A tryptophan on a strand of oxidation resistance protein 1 marks the site of interest, along with several phenylalanines and a glycine-rich loop. The binder is a nanobody. Every structure and binding outcome here is a computed prediction, not a measurement.

Target sequence: IGHAWHLAYSPEHHGSSLSTLYRNLSDLEGPGVLIRRFVPRQVFGAFVSHPFHFSDHFYGTGETFLFTFTPEFQVYPWTGENTFYIWGSKDAIAVGGGGGVFGLWLDSDLYHGASNRCVTFNNDPLSGHKDFLVLDLEFWNIQ

Starting nanobody: EVQLVESGGGVVQPGGSLRLSCVASRITVRSRFMAWYRQTPGNQRDWLATIGNEDQIDYADSVKGRFTVSRDNAKNTVYLQMNSLRPEDTALYYCRDMDKDYWGQGTLVTVSS

Numbering runs sequentially along each chain, not by an antibody scheme. At the start, binder F33 lies against target F58 and W87, while binder Y37, W47, D58, R96 and M98 meet the glycine-rich loop. Each variant is built on and compared with the reference, the best design so far. All edits are to the binder.

Problem. Would a variant with M to K at position 98 be preferred over the reference?

Solution. No, the reference is predicted to bind far better. M98, in CDR3, rests on target G100, V101 and F102, and with lysine the binder cannot be placed reliably. A charge probably suits this nonpolar patch poorly.

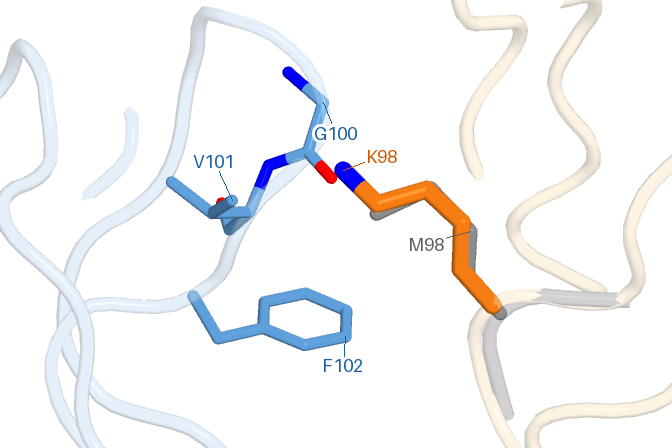
M to K at position 98, overlaid on the reference pose, with the old side chain gray, the new one orange and target G100, V101 and F102 blue. Only one of the repeated predictions is pictured each time, with dashes for its possible hydrogen bonds; a bond that most other predictions lack is treated as absent in the text.

Problem. If we make S to N at position 31 and F to N at position 33, do we lose affinity?

Solution. Yes, predicted affinity falls sharply. In CDR1, S31 touches target D56 and F33 covers target F58 and W87; the variant has no dependable pose. Losing the aromatic ring is a plausible cause, though neither edit is isolated.

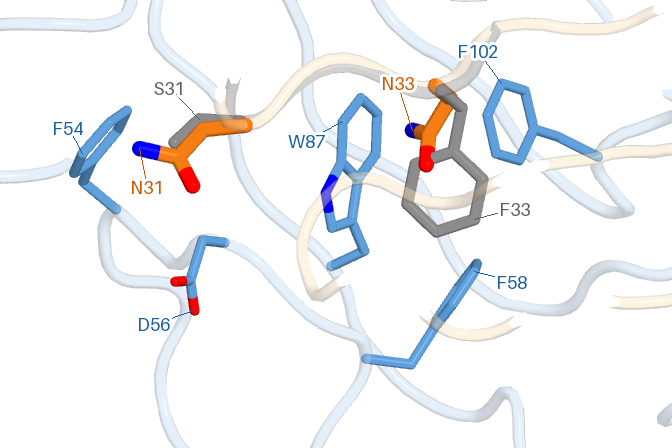
S to N at position 31 and F to N at position 33, overlaid on the reference pose near target D56, F58 and W87.

Problem. If the reference acquires T to P at position 50 and D to F at position 99, which way does binding move?

Solution. Far downward, the prediction says, and the pose becomes uncertain. T50 in CDR2 only grazes target G100, while D99 in CDR3 touches target W87 and hydrogen-bonds to target S89. Proline may distort the backbone, or phenylalanine may fit badly.

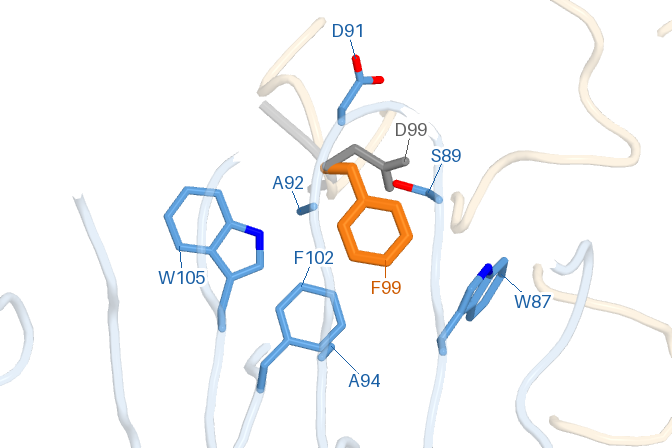
D to F at position 99, with target W87, S89, D91 and W105.

Problem. Is binding gained or reduced with D to L at position 99 alone?

Solution. Greatly reduced, as computed, with no convincing complex. Leucine removes a negative charge near target D91 but forfeits the hydrogen bond to target S89. In this reference, that seems a poor exchange.

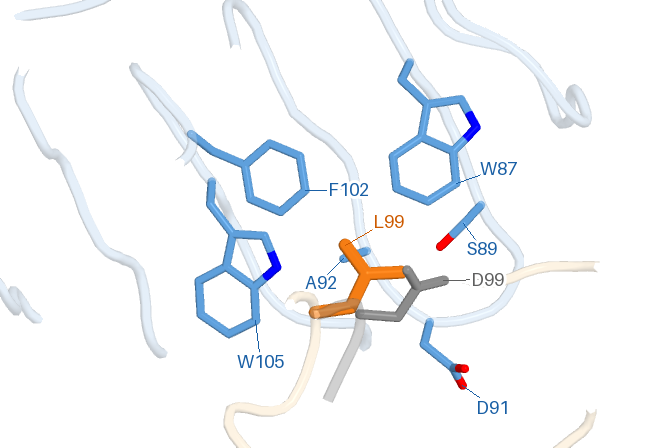
D to L at position 99, with target W87, S89, D91 and F102.

Problem. Would D to E at position 58 be preferred for engaging the target?

Solution. Yes, it is predicted to bind better and becomes the reference. This CDR2 residue keeps its hydrogen bond to the backbone of target G99 and now also lies against target F84 and G98. Glutamate's extra methylene probably supplies the reach. Elsewhere, binder S31 loses contact with target D56.

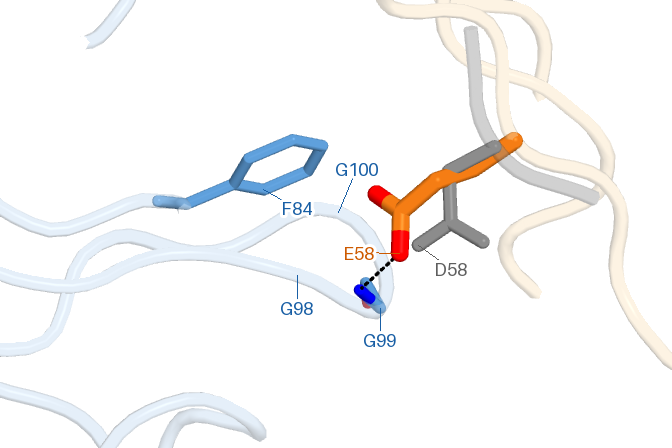
D to E at position 58, with target F84, G98, G99 and G100.

Problem. Does M to Q at position 98 cost affinity?

Solution. Yes, modelled affinity drops steeply. Methionine sits against target G100 and F102, whereas the glutamine variant finds no settled pose. Glutamine is neutral and similar in length, so polarity alone may be enough to spoil this contact.

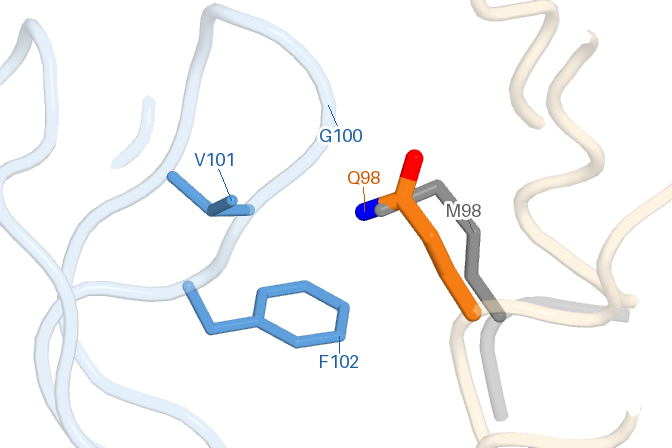
M to Q at position 98, with target G100, V101 and F102.

Problem. Where does binding go with R to S at position 32, F to Y at position 33 and K to A at position 100?

Solution. Far downward, by prediction, leaving no trustworthy pose. R32 in CDR1 and K100 in CDR3 each form a salt bridge with target D91, which serine and alanine cannot do. Tyrosine also adds a hydroxyl to the ring facing target F58 and W87. Any of these could contribute.

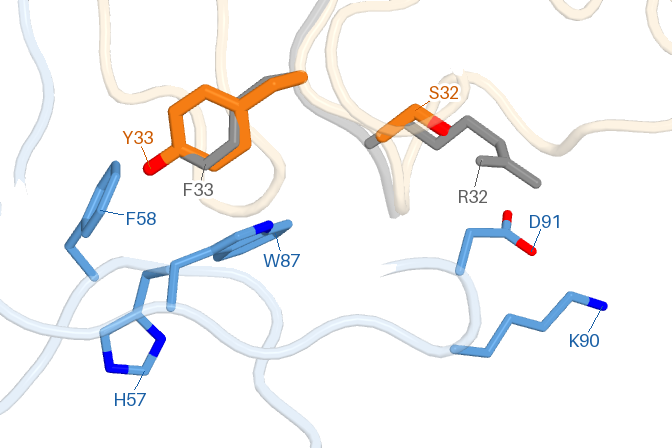
R to S at position 32 and F to Y at position 33, overlaid on the reference pose near target F58, W87 and D91.

Problem. Is binding gained or reduced with R to Y at position 32, F to N at position 33 and N to Q at position 53?

Solution. Predicted binding is much reduced. The edits remove an arginine paired with target D91 and the ring against target F58 and W87, and lengthen the CDR2 side chain that hydrogen-bonds to the backbone of target D56. The new pose is uncertain, and the effects cannot be separated.

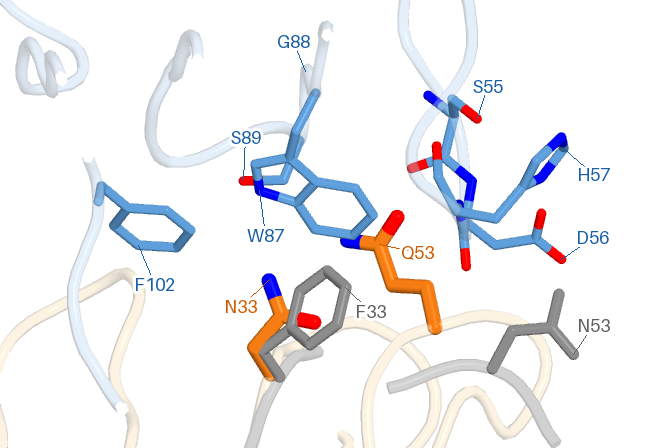
F to N at position 33 and N to Q at position 53, overlaid on the reference pose near target D56, H57 and W87.

Problem. Would a variant with S to N at position 31 and R to S at position 32 beat the reference?

Solution. No, the reference is expected to bind far better, and the variant cannot be positioned with confidence. S31 has no steady contact in this reference, so suspicion falls on the lost salt bridge from R32 to target D91, although the new asparagine could also matter.

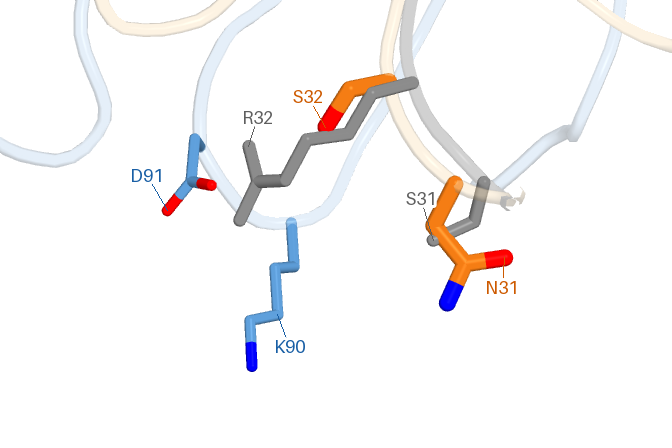
S to N at position 31 and R to S at position 32, overlaid on the reference pose near target K90 and D91.

Problem. If we make M to E at position 98, D to V at position 99 and K to N at position 100, do we lose affinity?

Solution. Yes, computed affinity falls a long way, and no clear pose emerges. CDR3 gives up its methionine against target G100 and F102, its hydrogen bond to target S89 and its salt bridge to target D91. The earlier single edits at position 98 suggest that glutamate there might explain much of the fall.

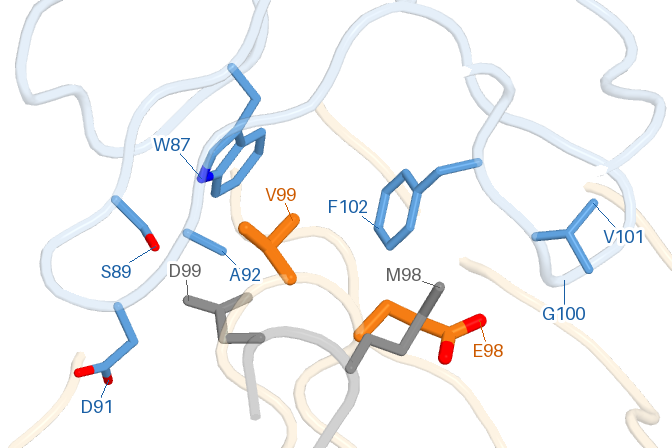
M to E at position 98 and D to V at position 99, with target W87, S89, V101 and F102.

Problem. Suppose the reference acquires R to N at position 32, F to W at position 33 and D to G at position 99. Which way does binding move?

Solution. Upward, by prediction, and this variant becomes the reference. W33 keeps contact with target F58 and W87 and also reaches target F84. Binder G99 gives up aspartate's contacts with target W87 and S89, but sheds the charge near target D91 and makes a backbone hydrogen bond to target W105.

N32 only brushes target D91, so the arginine salt bridge is dispensable in this combination, even though binder D97 now brings its own negative charge near that residue. No single edit can take the credit.

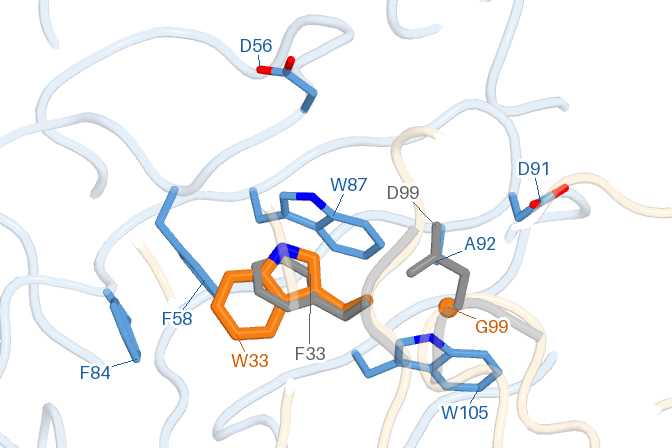
F to W at position 33 and D to G at position 99, with target F58, F84, W87 and W105.

Problem. In this new reference, is binding gained or reduced with M to Q at position 98?

Solution. Heavily reduced again, as modelled. Methionine lies along target G100, V101 and F102, and glutamine leaves the pose unresolved. The preference for a nonpolar side chain appears to survive the surrounding edits.

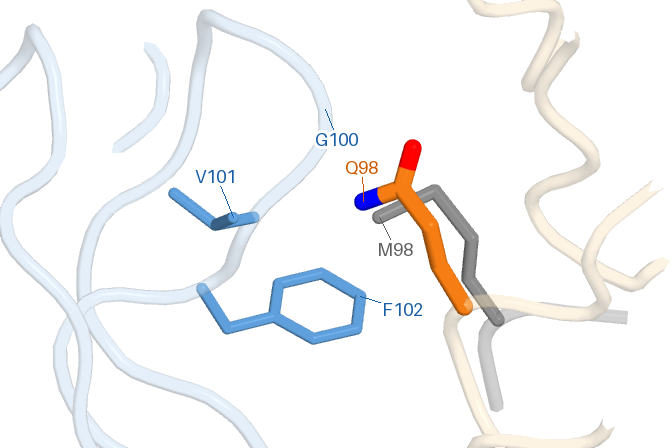
M to Q at position 98, beside target G100, V101 and F102.

Problem. Would G to E at position 99 be preferred over the reference?

Solution. No, predicted binding is far stronger for the reference. Glycine hydrogen-bonds through its backbone to target W105, while the glutamate variant has no reliable placement. Returning an acid to the neighbourhood of target D91 may cause repulsion.

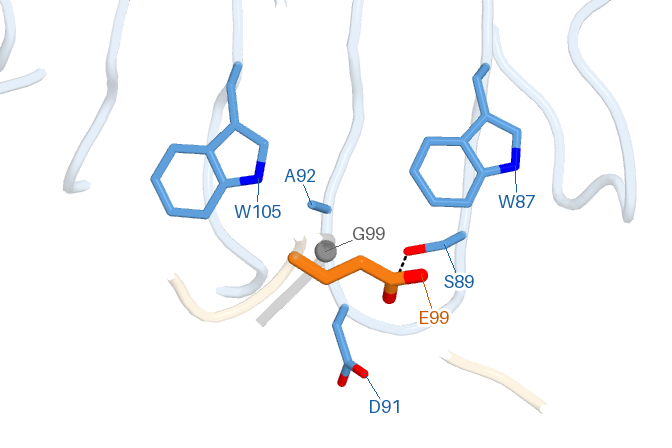
G to E at position 99, with target W87, D91 and W105.

Problem. Do we lose affinity with T to S at position 50 and G to L at position 99?

Solution. No, we are predicted to gain it, and the variant becomes the reference. L99 keeps the backbone hydrogen bond to target W105 and adds nonpolar contact with target W87, A92 and F102. Position 50 goes from grazing target G100 to no steady contact. Binder N53 gains a hydrogen bond to target D56, while binder Q56, R96 and D101 lose contacts with target H57, G100 and W105, respectively.

Leucine's burial is a tempting explanation, yet leucine here fares badly in the starting design. Its value presumably depends on S50, the edits carried forward earlier, or both.

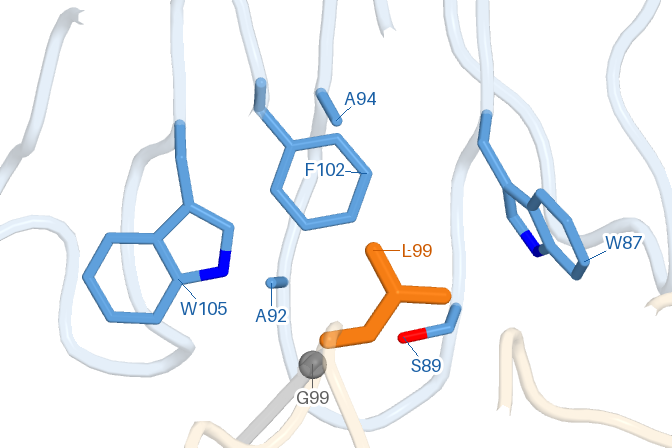
G to L at position 99, with target W87, A92, F102 and W105.

Problem. If the reference takes on G to F at position 52, in which direction does binding move?

Solution. Steeply downward, according to the prediction. G52 in CDR2 scarcely meets target W87, whereas phenylalanine contacts target D56, H57, F58 and W87. Binder W33 and R96 also gain contacts, though binder N53 loses its hydrogen bond to target D56. The contacts do not explain so large a fall; strain from replacing glycine is one possibility.

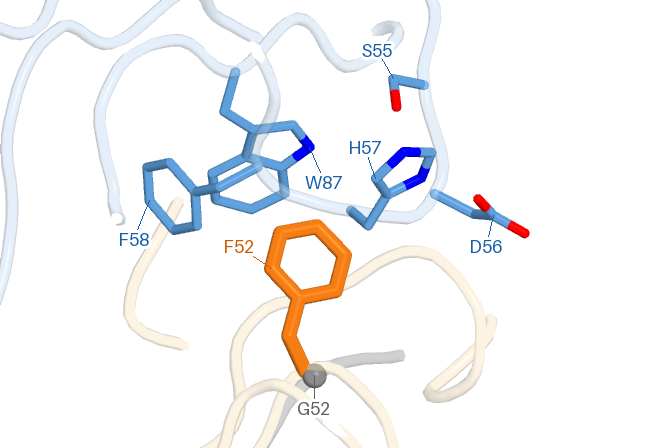
G to F at position 52, with target D56, H57, F58 and W87.

Problem. Is binding gained or reduced with W to F at position 33?

Solution. Neither; predicted binding is about the same, and the reference stays. Both rings contact target F58, F84, W87 and F102, and binder Q56 regains its contact with target H57. The smaller ring seems sufficient in this setting.

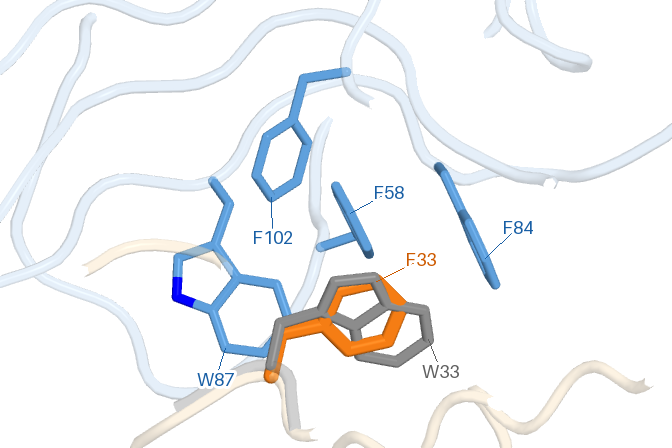
W to F at position 33, with target F58, F84, W87 and F102.

The best design overall carries R to N at position 32, F to W at position 33, T to S at position 50, D to E at position 58 and, by way of glycine, D to L at position 99. It is predicted to bind far better than the start, with a confidently modelled interface.

Final sequence: EVQLVESGGGVVQPGGSLRLSCVASRITVRSNWMAWYRQTPGNQRDWLASIGNEDQIEYADSVKGRFTVSRDNAKNTVYLQMNSLRPEDTALYYCRDMLKDYWGQGTLVTVSS

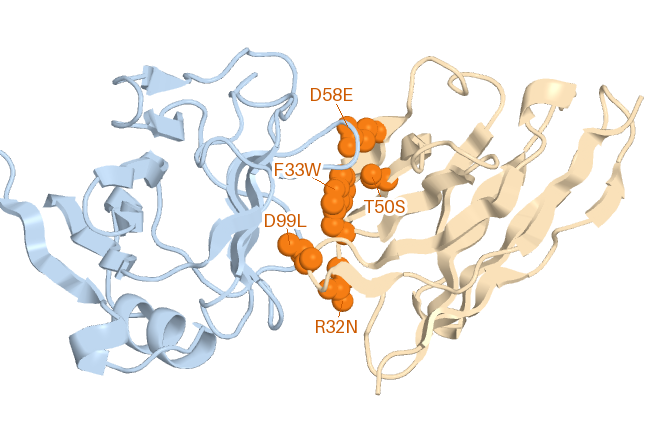
The final complex, with the target pale blue, the binder pale orange and side chains that differ from the start as orange spheres.

The predictions favor a binder that covers the target's aromatic residues with nonpolar side chains. Binder position 33 takes tryptophan or phenylalanine against target F58, F84, W87 and F102, and position 98 takes methionine against target G100, V101 and F102. Leucine at position 99 fits beside target W87, A92 and F102, but is favored only in company with other retained edits.

Polar contacts surround this core. Glutamate is favored over aspartate at binder position 58, joining framework Y37 and W47 on the target's glycine-rich loop. In the final model, binder R30 and N53 engage target D56, binder Q56 hydrogen-bonds to the backbone of target F58, and binder K100 pairs with target D91, though none of these four is tested alone.

The predictions argue against polar or charged residues at binder position 98, glutamate at 99 and phenylalanine in place of glycine at 52. Asparagine at 33 and proline at 50 are also suspect, on the weaker evidence of combined edits.